The target is a DUF177 domain-containing protein from a Rhodothermaceae bacterium: MLKVDLTEPQGGQFELVASDLDLDPEIFSNIQVNLEVKQSDDTLRVTIGIQSDALLECDRTLKEFVKPIGNSHELLLLRNGQEPDADVAMEQIELEPRQRVLDLTSIARDTLILAVPVRKVAPEAEEMQIQTVFGAPAEESDHRWSALLAMREEQANKY

The starting design is a 68-residue minibinder: QSEEYEIGFIYLKLMNILLDNGKFKELEEVIEEFEEFLKNAKMPPRFKQYFLKNVSDFKKELKEYKSQ

This is the structural model for those sequences.
Amino acid sequence: MLKVDLTEPQGGQFELVASDLDLDPEIFSNIQVNLEVKQSDDTLRVTIGIQSDALLECDRTLKEFVKPIGNSHELLLLRNGQEPDADVAMEQIELEPRQRVLDLTSIARDTLILAVPVRKVAPEAEEMQIQTVFGAPAEESDHRWSALLAMREEQANKY
Amino acid sequence: QSEEYEIGFIYLKLMNILLDNGKFKELEEVIEEFEEFLKNAKMPPRFKQYFLKNVSDFKKELKEYKSQ
Repeated sequence: MLKVDLTEPQGGQFELVASDLDLDPEIFSNIQVNLEVKQSDDTLRVTIGIQSDALLECDRTLKEFVKPIGNSHELLLLRNGQEPDADVAMEQIELEPRQRVLDLTSIARDTLILAVPVRKVAPEAEEMQIQTVFGAPAEESDHRWSALLAMREEQANKY
Repeated sequence: QSEEYEIGFIYLKLMNILLDNGKFKELEEVIEEFEEFLKNAKMPPRFKQYFLKNVSDFKKELKEYKSQ
């Protein structure tokens, strides 16, 4: 349970299990969260740092490997009827006037999910990334993307 | 909202495979399809921003490859 007391906002460090974030414990382990909180008159800035070991499938060899991953996310919490500023890139959350707690569990979950690399290559397979035939596409690879095209019509859990 | 961001990761995986295999015309087509999907998708802003940034990175990488 990852919560900020809005009446006395404080950061901290937390060790979580995957089920605390509704994540698969076979995939995500050693989850550590660092919260930083900076308060000003009408706003509260929260930085969520999160890291984990993740069990990934190598794109080149299709074998499983464990990779440490990490990410951070910043939130601007708006108090006293402040409206979001469309020119600010940071995610902004409007707080209710009497809100005393903000539950960060789903945002922390999303921040960790977004740390999973798009290109998953095990260390032993890194040299295989240069296996393109001198500027020509590899015909034998055409069938892989056909299968993925079919999958985009379905809800596939990528992790 | 959870299901639509999962589709986003499928798009990223497909684009990565197309780039790695030199299927640049197909990659351009998938990028355009993904951008259209993202315009209408209901997902948390943190996911949409992430996917749009990745689209931009693929476009840059594709443009650099074509200039070789």

The target site combines hydrophobic residues (I107, L114, V118) with charged ones (D59, R60, E91, D110, R119). At the start, binder helix 3 lies against target E91, D110 and L114, while helix 1 reaches target V118, R119 and the stretch around W145 and L148. All structures and binding outcomes here are computed, not measured. Each candidate mutates the working design, the best binder so far.

Does E6W with F47R compromise binding?

Prediction: Yes, binding is compromised. Binder F47, in helix 3, rests against target D110, I113 and L114. Arginine forms a salt bridge with D110 but gives up the hydrophobic partners, and the binder shifts. Position 6 makes no lasting contact either way, so the lost ring is the likelier cause.

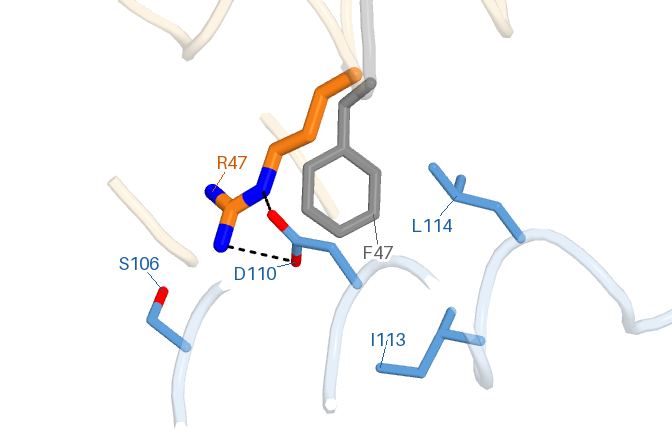
F47R beside target D110, I113 and L114, with the old side chain gray, the new one orange and target residues blue. These views use one predicted model apiece and draw its polar contacts as dashes; the description keeps to bonds found in a majority of the models.

How does the F9W, L12I, K13R candidate stack up against the working design?

Prediction: Behind it. These helix 1 positions originally meet target I113, V118 and L148, respectively. The candidate cannot be placed reliably, so its contacts offer no explanation.

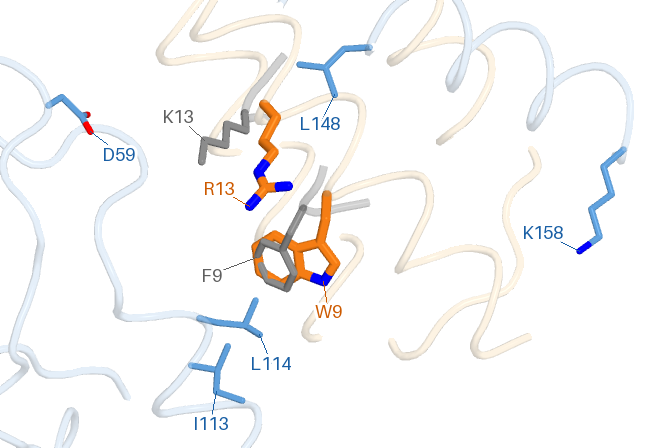
F9W and K13R, with target I113, L114 and L148.

Does I17L with P45F improve affinity?

Prediction: Yes, modelled affinity improves, and both mutations are kept. Binder P45 only grazes target E91, whereas phenylalanine lies against the target loop of A89, M90 and E91. Binder position 17 loosens its hold on target W145 and L148. The added loop contact plausibly drives the gain, though neither mutation is tested alone.

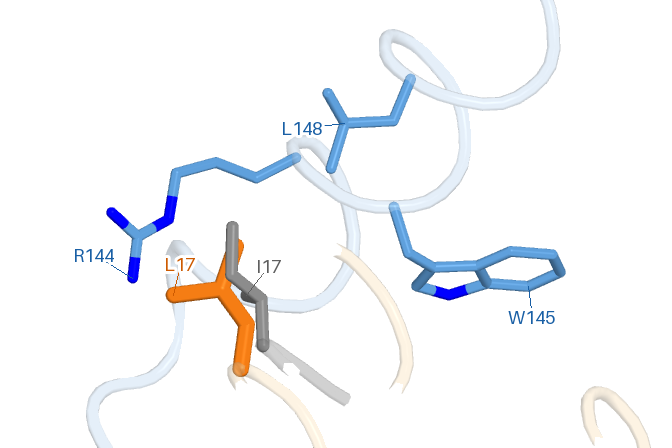
I17L, with target R144, W145 and L148.

Is binding compromised by N16E and F45P?

Prediction: Yes, it weakens. Restoring proline surrenders the packing along target A89 to E91. Binder E16 turns a hydrogen bond with target R119 into a salt bridge, but brings a negative charge near target D59. Lost packing and repulsion may both contribute.

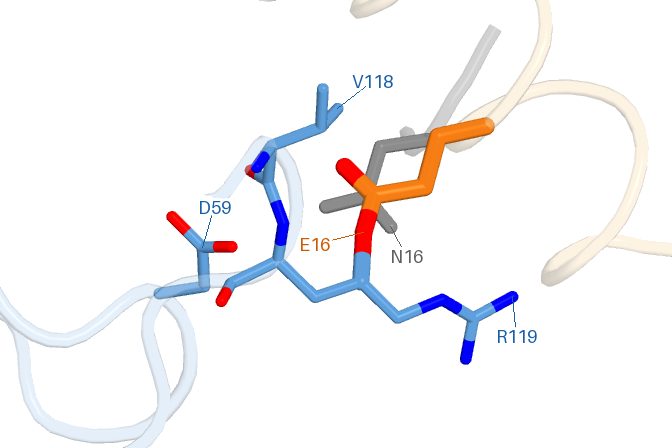
N16E, with target D59, V118 and R119.

Where do E6N and R46L leave the binder relative to the working design?

Prediction: Behind it. Binder R46 packs against target H73 and I107 while forming salt bridges with target E91 and D110. Leucine still packs here but cannot pair with the acids, which probably matters more than position 6 losing its faint touch on target Q155.

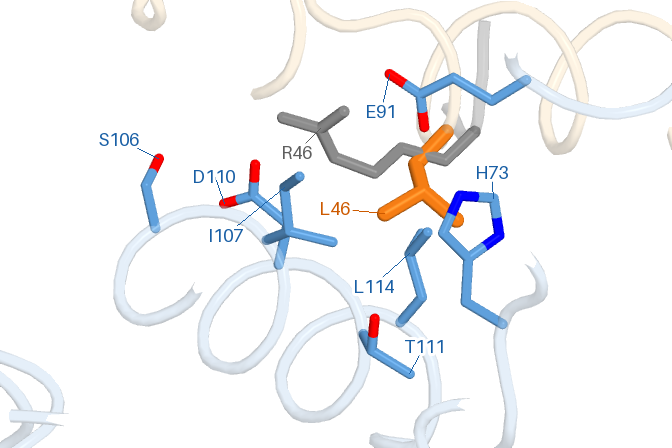
R46L, with target H73, E91, I107 and D110.

Do F9Y, F45I and R46L together raise affinity?

Prediction: No, expected affinity drops sharply, and no dependable pose emerges. Binder F9 only brushes the target beforehand, so removing both the F45 ring and the R46 charge from around target E91 is a reasonable, unconfirmed explanation.

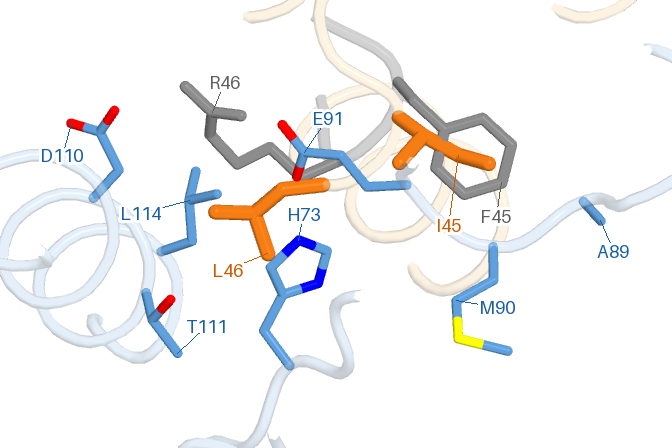
R46L and F45I, with target H73, A89, M90, E91 and D110.

Do F9M, F45M and Y50H compromise binding?

Prediction: Yes, severely. Yet binder M45 still covers target A89 to E91, H50 still meets target L114, and position 9 loses only marginal contacts. The contacts do not explain so large a fall.

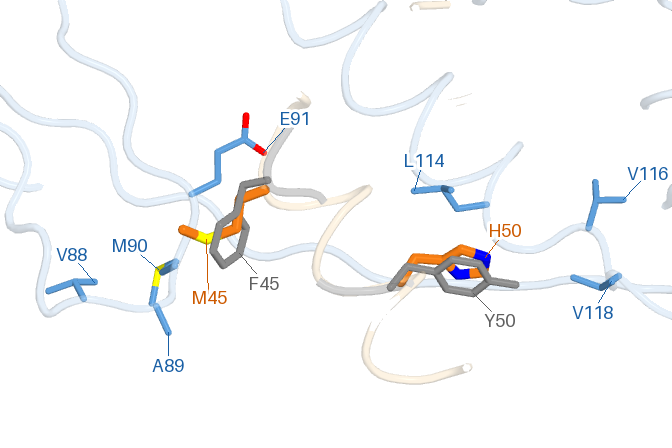
F45M and Y50H, with target A89, M90, E91 and L114.

How does K13Q with K23L compare with the working design?

Prediction: Roughly level, and neither is kept. Binder L23, in a loop, gains a hydrophobic contact with target W145, but binder L14 loses its own, and Q13 only skims target L148, where lysine packed. Gains and losses seem to cancel.

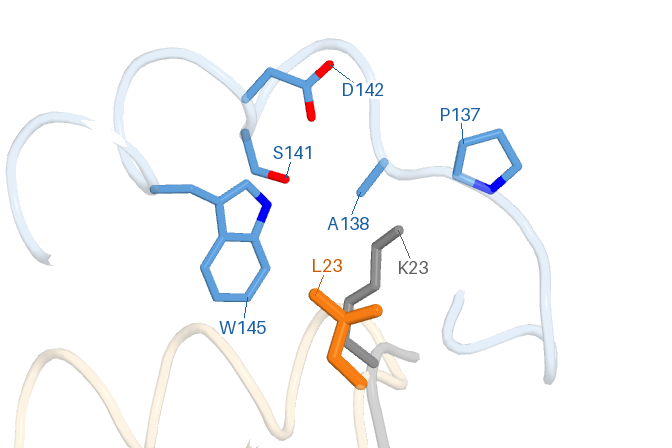
K23L, with target S141, D142 and W145.

Does affinity improve with S2L, L14I and Y50H?

Prediction: Yes, computed affinity rises, and all three join the working design. Binder L2 finds target Q155, where serine had no stable partner. Position 14 exchanges target W145 and L149 for R152 while keeping L148, and histidine, like tyrosine, rests on target L114. Elsewhere, binder N16 gains a hydrogen bond to target D59, and binder F58 meets target R119. No single mutation can take the credit.

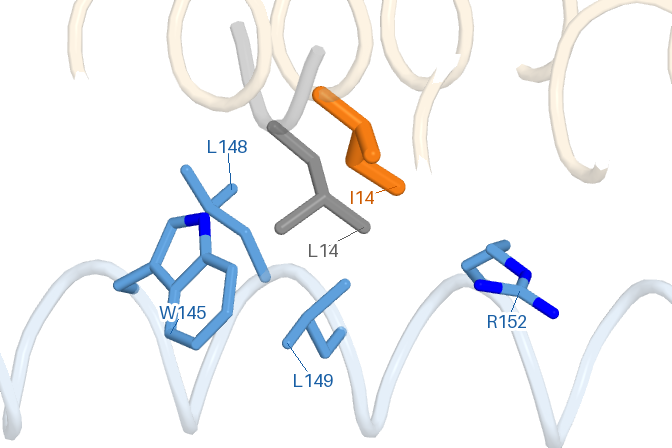
L14I, with target W145, L148, L149 and R152.

Does binding suffer with N21Q, F45Y and R46M?

Prediction: Yes, greatly, and the binder moves. Binder M46 retains arginine's packing partners but not its salt bridges to target E91 and D110. As with leucine, this suggests that hydrophobic contact alone is insufficient here. Binder Y45 also loses target A89, while position 21 gains only glancing contacts.

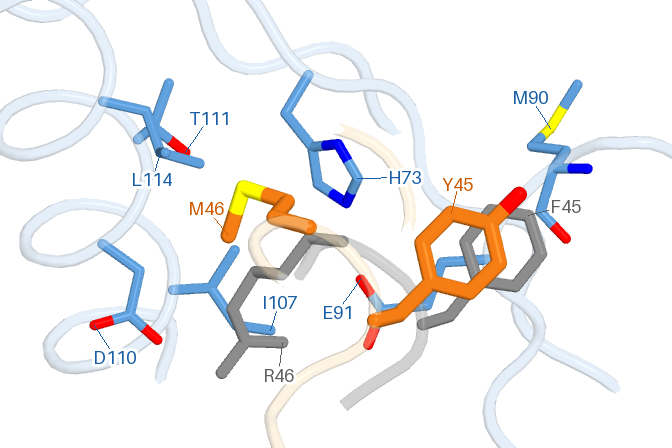
R46M and F45Y, with target M90, E91, I107 and D110.

How does the E4D, Y5K, K48R candidate fare against the working design?

Prediction: Ahead of it, so all three carry forward. None of the new side chains holds a steady contact, and light touches on target Y159 and R109 disappear. Target R119 gains a salt bridge with binder D20 and loses contact with binder F58. The benefit may be indirect, but the contacts leave its cause open.

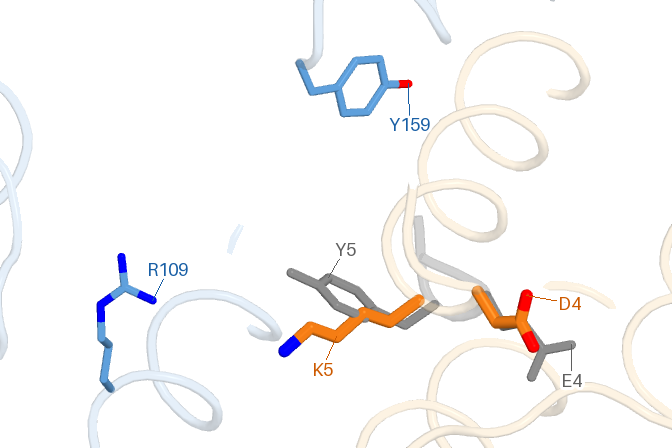
E4D and Y5K, with target R109 and Y159.

Do K13N, N16D and F47R improve affinity?

Prediction: No, modelled affinity falls steeply, and the binder's placement is uncertain. Beforehand, binder K13 has no regular partner, N16 hydrogen-bonds to target D59, and F47 sits on target D110 and L114. Aspartate could repel D59, and arginine may again be a poor substitute for the ring.

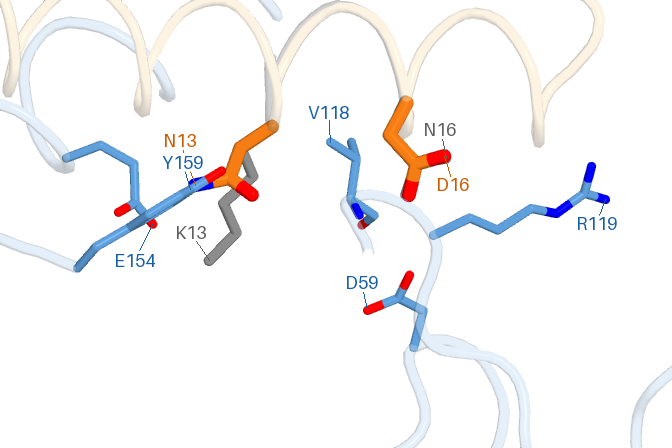
N16D and K13N laid onto the working design's pose, with target D59, V118 and R119.

Does I14L with F47Y compromise binding?

Prediction: No, binding is intact but about the same, so the working design stands. Leucine packs against target L148, L149 and R152, where binder I14 by now has no steady contact. Binder Y47 preserves the ring's packing and adds a hydrogen bond to target D110. Extra contacts need not bring a gain.

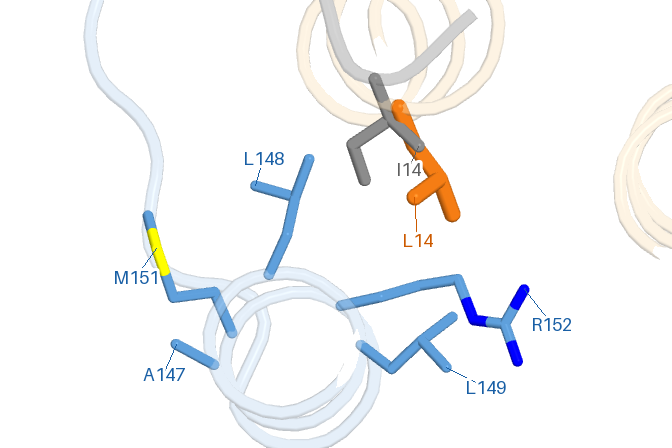
I14L, with target L148, L149 and R152.

How does the E6Y, I10N, F45K candidate measure up to the working design?

Prediction: Far behind it, in an altered pose. Binder position 10 loses its packing against target M151, and K45 replaces the ring's broad contact with hydrogen bonds to the backbone of target V88 and A89. Position 6 stays unengaged. Making the two hydrophobic positions polar probably accounts for the loss.

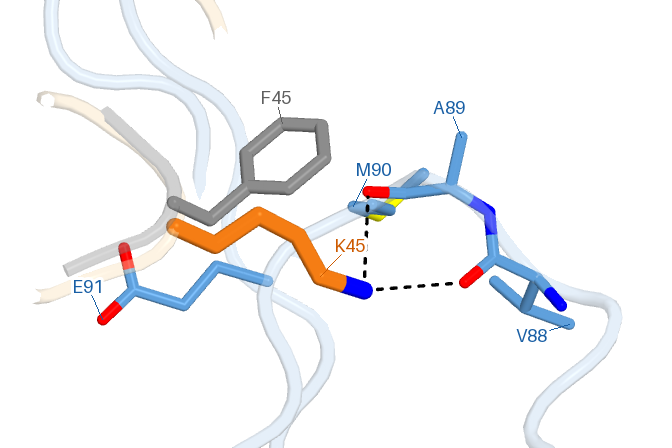
F45K, with target V88, A89, M90 and E91.

Is affinity improved by F9Y, N16W and D20Q?

Prediction: No, expected affinity drops. Neutral Q20 forfeits the binder's salt bridges from that position to target R60 and R119, and Y9 sits more loosely on target L114 than phenylalanine does. Binder W16 still hydrogen-bonds to target D59 but leaves target V118. Any of these could contribute.

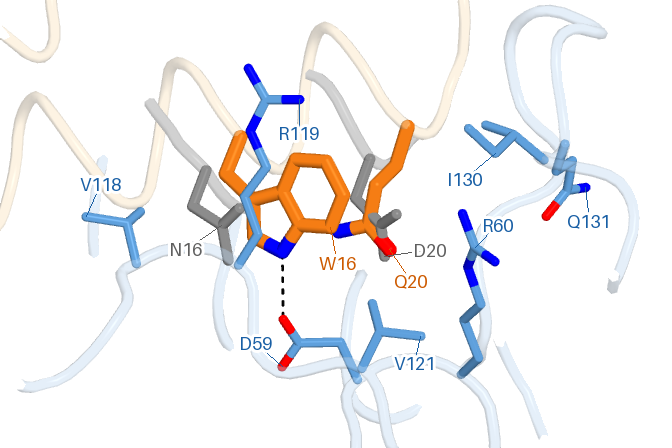
N16W and D20Q, with target D59, R60, V118 and R119.

Do E26K and H50R weaken binding?

Prediction: No, binding holds about steady, and neither is adopted. Binder position 26 has no stable contact before or after. Binder R50 packs against target L114 as histidine does, adding a hydrogen bond to its backbone without evident benefit.

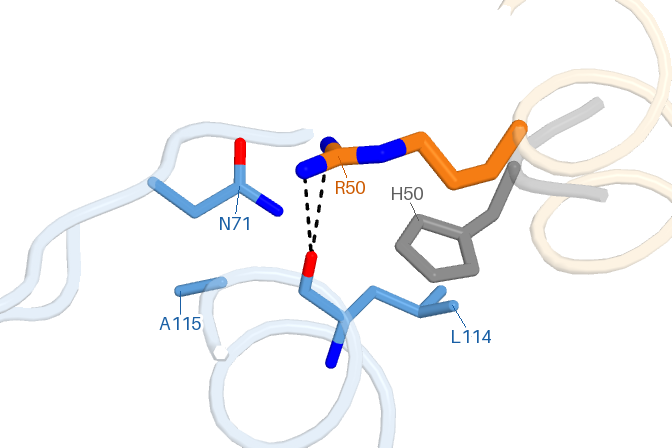
H50R, with target N71, L114 and A115.

The best design overall, predicted to bind far better than the start, carries S2L, E4D, Y5K, L14I, I17L, P45F, K48R and Y50H: QLEDKEIGFIYLKIMNLLLDNGKFKELEEVIEEFEEFLKNAKMPFRFRQHFLKNVSDFKKELKEYKSQ

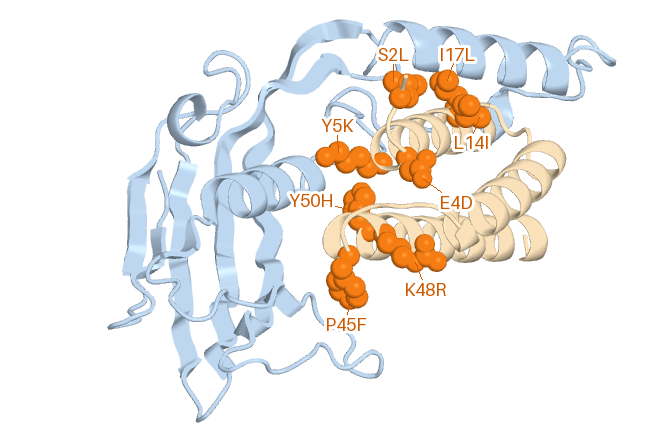
The final complex, with the target pale blue, the binder pale orange and side chains that differ from the start as orange spheres.

The predictions favor a binder anchored by helix 3, though mutations always come in groups, so each preference is an inference. They favor phenylalanine at 45 against target A89 to E91, arginine at 46 to pair with target E91 and D110, and an aromatic ring at 47 over target L114. Binder position 50 appears more tolerant, reaching L114 as tyrosine, histidine or arginine.

On binder helix 1, they favor hydrophobic F9, I10 and L12 against target L114, M151 and V118, respectively, a small neutral hydrogen-bonding residue such as asparagine at 16 beside target D59, and an acid at 20 facing target R60 and R119. They argue against replacing binder F9 or F45, even with similar residues, removing the charge at 46, placing arginine at 47, or putting an acid at 16.